Editing a minibinder against RusA

A tryptophan, its broad ring set on a helix among glutamates, a methionine and a lysine, is the most distinctive residue of this binding site. It belongs to the crossover junction endodeoxyribonuclease RusA, an enzyme that resolves Holliday junctions in DNA.

Target sequence: MTRIELPFPLPVSACFENVPKIGRRATARYREWTNEALWMIKAQKPQKFAGEVSISIGLVAPDKRARDLDNLFKGLLDVLVKAGVIKDDSQKYVRKLSAQWVAAGAPCTVLVTEYEEMAA

Starting minibinder, 63 residues: MSLLEKIKQAFRNGDKEGQKKYIRMLLQRVEDGKASLQDVKNLFRAMRAFKKENGVEIDEVFQ

The two are predicted to dock like this:
Amino acid sequence: MTRIELPFPLPVSACFENVPKIGRRATARYREWTNEALWMIKAQKPQKFAGEVSISIGLVAPDKRARDLDNLFKGLLDVLVKAGVIKDDSQKYVRKLSAQWVAAGAPCTVLVTEYEEMAA
Amino acid sequence: MSLLEKIKQAFRNGDKEGQKKYIRMLLQRVEDGKASLQDVKNLFRAMRAFKKENGVEIDEVFQ
Repeated sequence: MTRIELPFPLPVSACFENVPKIGRRATARYREWTNEALWMIKAQKPQKFAGEVSISIGLVAPDKRARDLDNLFKGLLDVLVKAGVIKDDSQKYVRKLSAQWVAAGAPCTVLVTEYEEMAA
Repeated sequence: MSLLEKIKQAFRNGDKEGQKKYIRMLLQRVEDGKASLQDVKNLFRAMRAFKKENGVEIDEVFQ
């Protein structure tokens, strides 16, 4: 099990923008968030996982705004891959993904464990 | 005086060049792998404060 603290994630709508005739690209906000997240991961020196993983995410809401939990995963998974903590975020590697709102603690806590199927 | 205290003093004094100097020193510590998690948090908080106060980014942060 490895615990990683990250900055509060951006919703997917804030990660990308459509630029006419060029298409979809990362926003400045997302590039800045990603850079901070990558350096935070590096400083925490987490275990790296070569195989299947379960990922559990705890989030502390930064304010009173309504947020959809499922819009917050994209950046988190991307930085785990970029930092080499997990091999890839496809179904081959990320076998379980869960998240919850928590009352206090780090803005974002990610727990990565080796995947264990439910007992038969 | 710690590097974080020097950064805070540069902001209190409105010392733009001091802010850049000490933030770059903290960035170098982070890039060298000698920084704690708190150092990284302090670095990014300081970079955001620099942009807010001075209206420009510190170029070295994005290279």

Every structure and binding outcome here is computed, not measured.

In the starting model, binder residues V30 on helix 2 and V40 and F44 on helix 3 gather around that tryptophan, W39. The binder's L37, V40 and K41 rest against target M40, while its K41 and R48 form salt bridges with target E5 and E36, respectively. Each new design is made from, and compared with, the best binder so far, called the working design.

Changing L to Q at position 26 seems to diminish predicted affinity. Neither side chain at this helix 2 position keeps contact with the target, and binder L27 and I58 actually gain contacts with target W39 and E32. The interface does not explain the loss, though a polar glutamine may support the binder's fold less well.

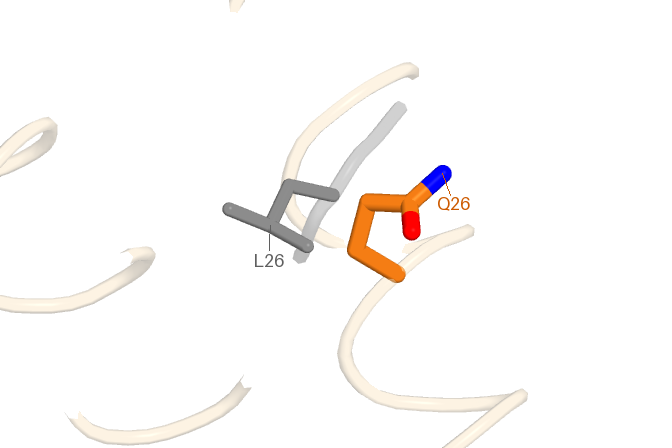
L to Q at position 26, with the old side chain gray and the new one orange; target residues, blue in close-ups, are too distant to appear here. Each close-up shows one of several predicted models, with close polar atoms joined by dashes; the text goes by what most predictions agree on, which may be fewer bonds.

Under V to Y at position 30, modelled binding is essentially unaffected. The tyrosine keeps the valine's contact with target W39 and also reaches target K42, while binder L27 and L43 join the packing around W39. There appears to be room for a ring but no clear reward, so valine stays.

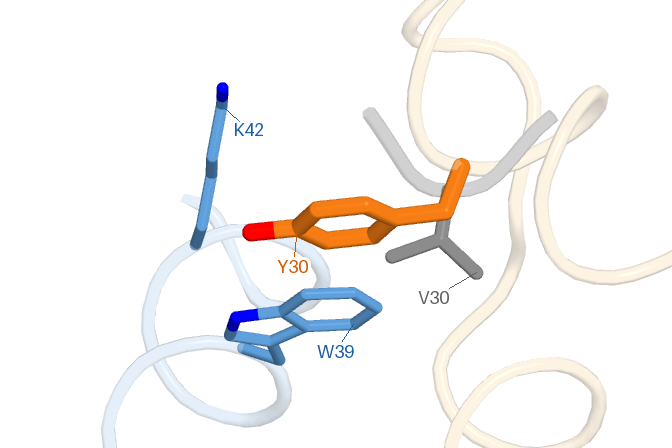
V to Y at position 30, beside target W39 and K42.

For the binder carrying L to T at position 37, V to L at position 40 and R to Y at position 48, predicted association is strongly disfavored relative to the working design. The binder can no longer be placed reliably. The original L37 touches target E5, M40 and Q44, V40 lies against target W39 and M40, and R48 pairs with target E36. Reshaping the nonpolar patch while removing a salt bridge may be too much, but no single edit can be blamed.

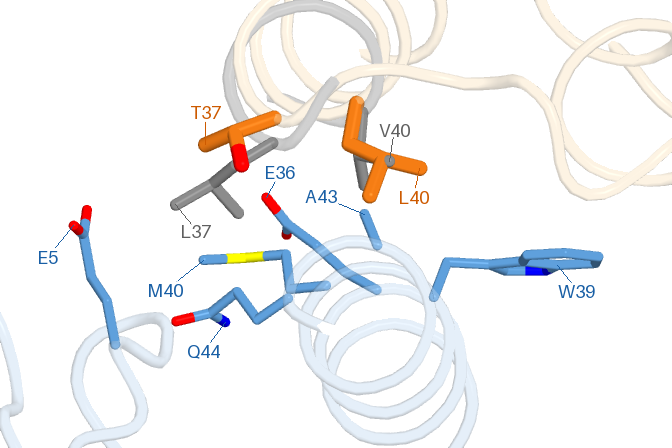
V to L at position 40 and L to T at position 37, overlaid on the earlier pose near target E5, W39, M40 and Q44.

With F to K at position 44 installed, the design is expected to prove an inferior binder. The phenylalanine spans target N35, E36 and W39, whereas the lysine engages only E36, with which it forms a salt bridge. Despite some new contacts elsewhere, binder K41 lets go of target E5 and M40, and binder L37 of E5. A charge pair seems a poor trade for the ring's broad packing.

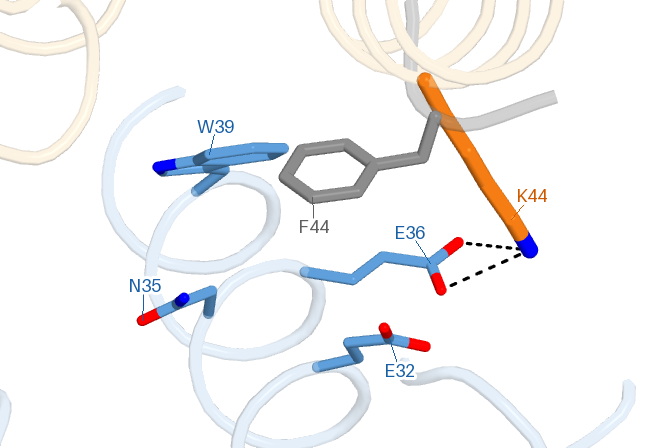
F to K at position 44, with target E32, N35, E36 and W39.

For R to K at position 48, the computed call is no real difference. Both residues form a salt bridge with target E36, suggesting that either positive group serves. The working design keeps arginine.

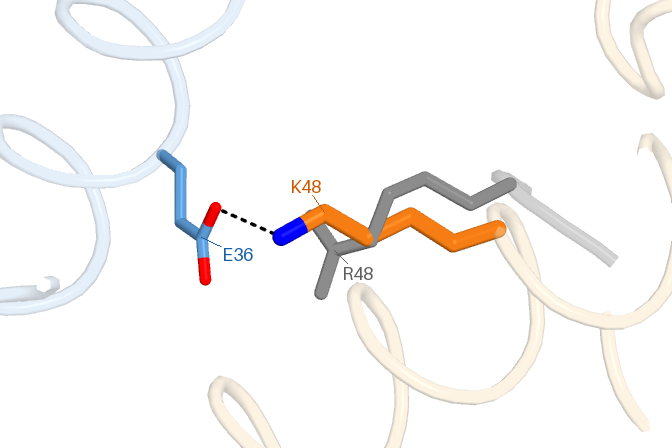
R to K at position 48, next to target E36.

As long as E to Y at position 31, L to F at position 37 and F to M at position 44 are included together, the binder is predicted to fall far short of the working design. No trustworthy bound arrangement emerges. Binder E31 only grazes target W39 beforehand, while L37 and F44 sit well within the interface. Disturbing those two is a plausible cause, though the edits are not separated.

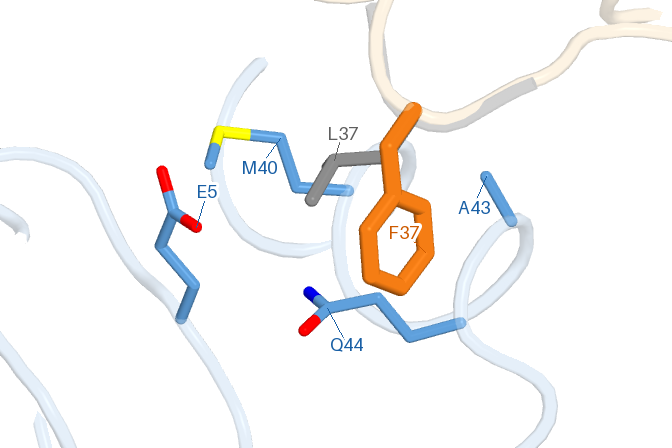
L to F at position 37, superimposed on the earlier pose with target E5, M40, A43 and Q44.

Changing K to R at position 51 seems to enhance predicted affinity. On helix 3, the lysine hardly reaches target E32, but the arginine forms a salt bridge with it. Its longer reach and broad guanidinium group probably close the gap. This edit enters the working design.

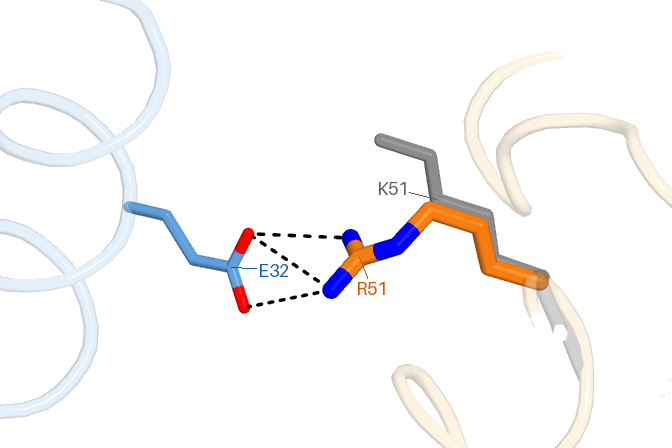
K to R at position 51, with target E32.

Under E to K at position 17, M to L at position 47 and F to Q at position 50, modelled binding is better. None of these positions, the first on helix 2 and the others on helix 3, holds a target contact before or after. Yet binder L27 now meets target W39, and binder V30 extends to target K42 and A43. The edits may change how helix 2 settles against the target. They share the credit, and all three are carried forward.

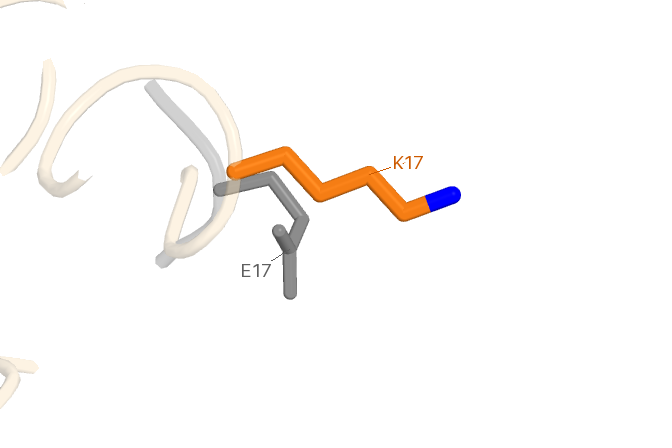
E to K at position 17, with the old binder overlaid on the new pose and no target residue near enough to draw.

For the binder carrying K to W at position 41, computed association is heavily disfavored against the working design. The tryptophan hydrogen bonds to target E5 and spreads over target E5, L6, P7, M40 and P107, but the lysine's salt bridge to E5 is gone, and binder F44 loses target N35. The charge pair may matter more than added surface, or the bulky ring may shift the helix.

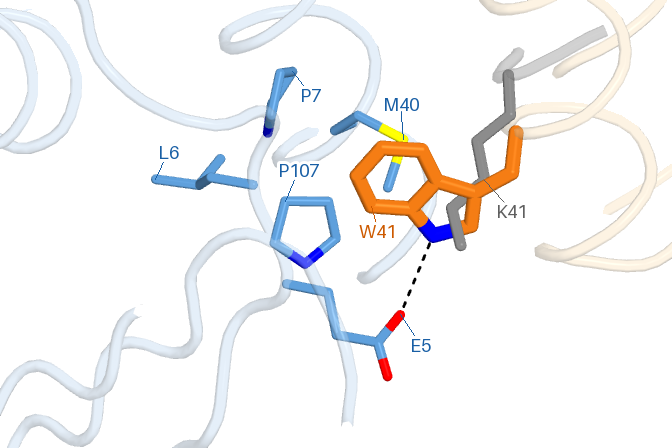
K to W at position 41, among target E5, L6, P7, M40 and P107.

With V to R at position 40, R to K at position 51 and D to Y at position 59 installed, the design is predicted to be a far inferior binder. Its position on the target becomes uncertain. The edits put a charge against target W39 and M40, undo the arginine that reaches target E32, and remove a helix 4 aspartate that pairs with target R31 and hydrogen bonds to target N35. Any of these could contribute.

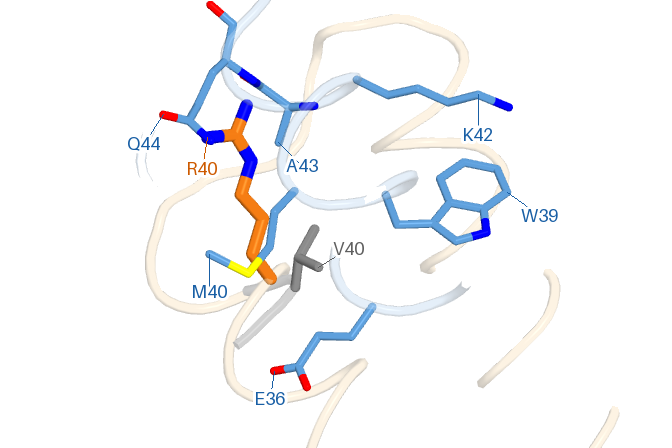
V to R at position 40, laid over the earlier pose, with target residues including W39, M40 and A43.

For F to Q at position 44, the computed call is much worse. Without the ring lying across target N35, E36 and W39, the model finds no dependable complex. Lysine also fares poorly here, so this position appears to need a large nonpolar face.

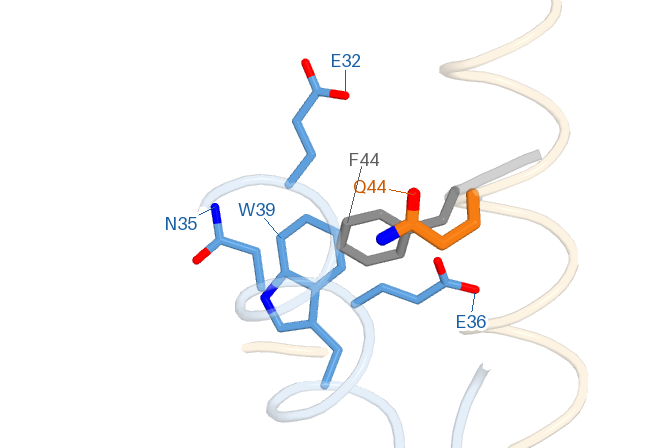
F to Q at position 44, near target E32, N35, E36 and W39.

When R to K at position 48 is included, now in the updated sequence, the binder is expected to track the working design closely. The salt bridge with target E36 again survives, supporting the idea that charge matters more than shape here. Arginine is retained.

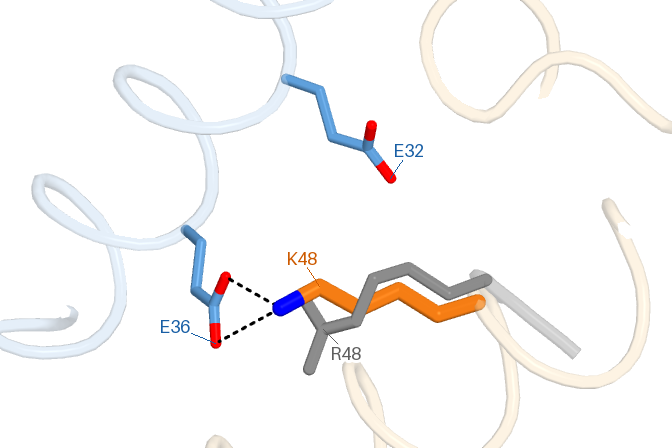
R to K at position 48, with target E32 and E36.

Changing I to Q at position 7 appears to raise predicted affinity. This helix 1 position has no lasting contact with the target in either form, so the contacts offer no explanation. The glutamine joins the working design.

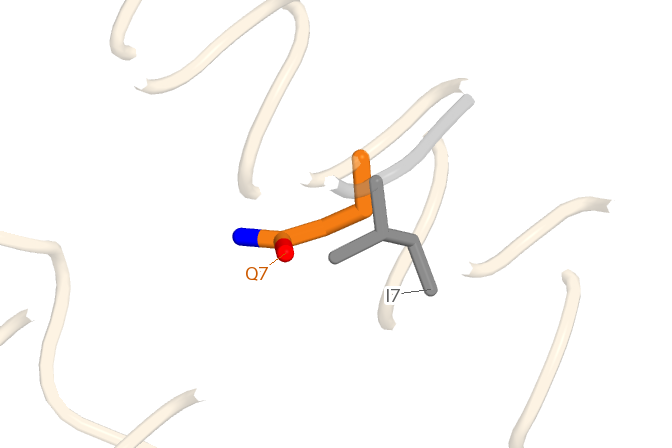
I to Q at position 7, with no target residue close enough to show.

Under G to A at position 18, N to F at position 54 and V to K at position 56, modelled binding is far worse. Position 18 lies in helix 2 and the others in a loop, all without persistent target contacts before or after. Even so, binder V30 loses target K42 and A43, and binder E31 loses its packing against target W39, while binder F62 gains target N35. This suggests an indirect displacement of helix 2.

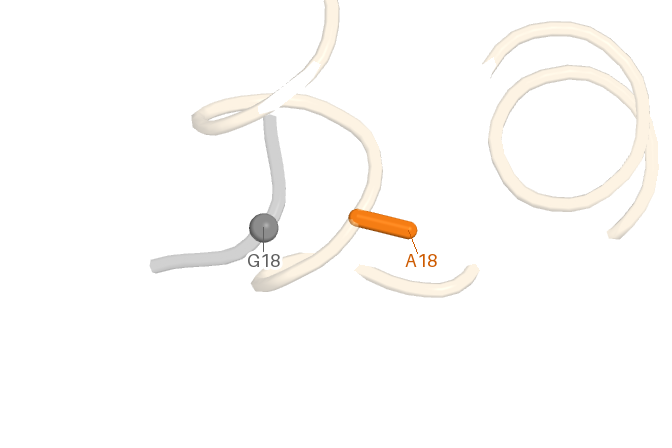
G to A at position 18, with the old binder superimposed on the new pose and no target residue within drawing range.

For the binder carrying F to Q at position 44, R to Y at position 48 and F to N at position 62, predicted association is sharply disfavored relative to the working design. No convincing placement is found. Both phenylalanines, including F62 on helix 4, previously lean on target W39, and the arginine pairs with target E36. The edit at 44 is already very damaging alone, so little can be concluded about the other two.

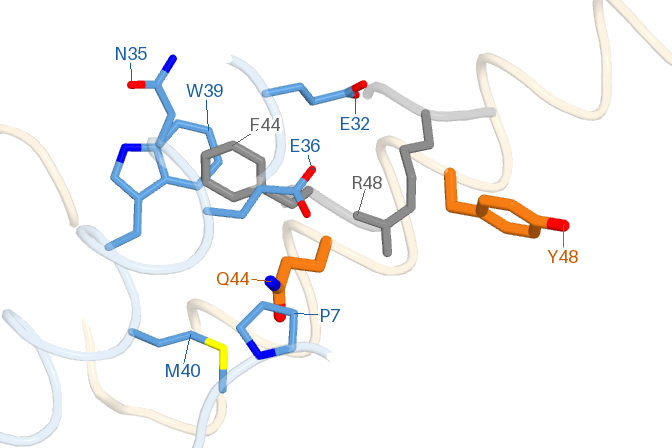
F to Q at position 44 and R to Y at position 48, with target residues including N35, E36, W39 and M40.

With G to A at position 18 installed alone, the design is expected to prove a much poorer binder. Neither residue engages the target, but binder L27 comes away from target W39, and binder V30 from target K42 and A43. The large loss therefore needs no help from the loop edits. Perhaps even a methyl group crowds the binder's helices and moves helix 2.

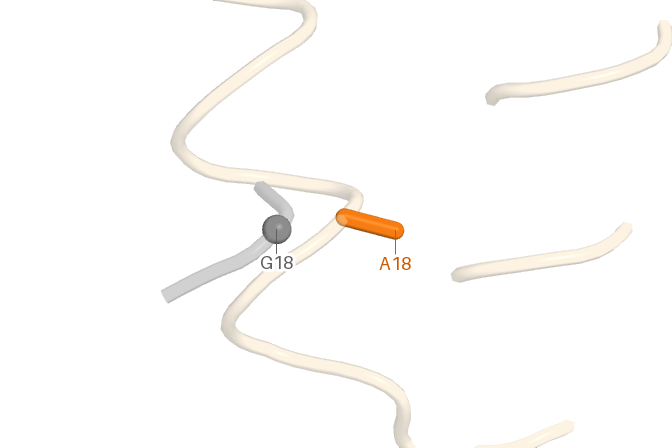
G to A at position 18, with the old binder laid over the new pose and no target residue nearby to draw.

For L to K at position 27, the computed call is far worse. The leucine on helix 2 rests against target W39, whereas the lysine keeps no hold on the target. Binder E31 also loses its packing with W39, and binder V30 slips from target K42 and A43, although binder I58 gains target E32. A charge here probably disrupts the nonpolar cluster around the tryptophan.

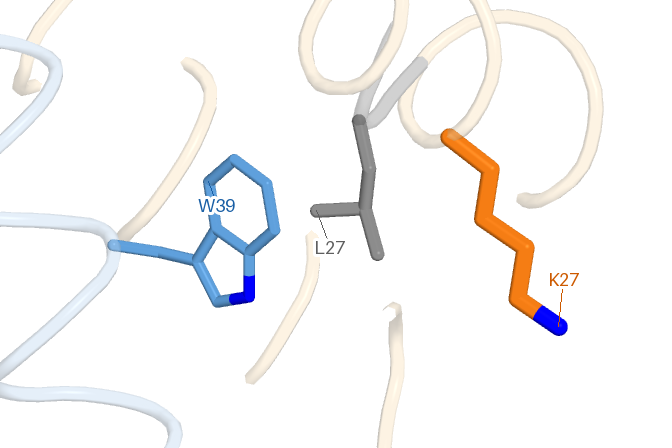
L to K at position 27, beside target W39.

The best design overall carries I to Q at position 7, E to K at position 17, M to L at position 47, F to Q at position 50 and K to R at position 51. It is predicted to bind far better than the start, and its interface is modelled with confidence.

Final sequence: MSLLEKQKQAFRNGDKKGQKKYIRMLLQRVEDGKASLQDVKNLFRALRAQRKENGVEIDEVFQ

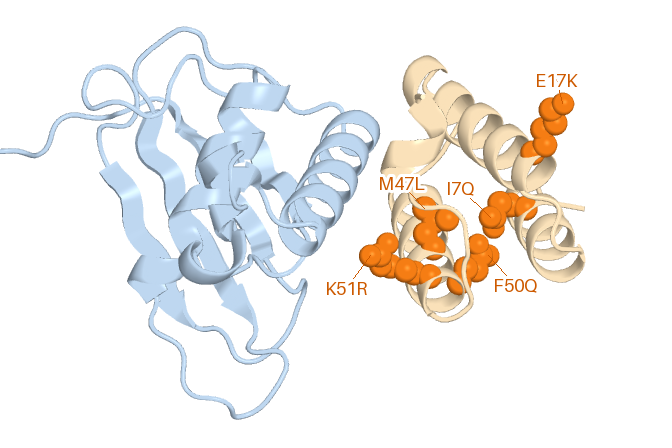
The whole final complex, with the target pale blue, the binder pale orange and the side chains that differ from the start as orange spheres.

The predictions favor a binder that surrounds target W39 with nonpolar side chains, here L27, V30, V40, F44 and F62, and covers target M40 with L37 and V40. Single edits support phenylalanine at 44 and leucine at 27 most directly, while position 30 accepts valine or tyrosine.

Around that patch, they favor positive binder residues facing the target's glutamates: lysine at 41 for E5, arginine or lysine at 48 for E36, and arginine at 51 for E32. In the final model, binder E31 and D59 also pair with target K42 and R31, though neither is tested alone. Away from the interface, the preference is for glutamine at 7, glycine at 18, and K17, L47 and Q50 as a set. The changes to avoid are polar or charged residues at 44, lysine at 27, tryptophan at 41 and alanine at 18.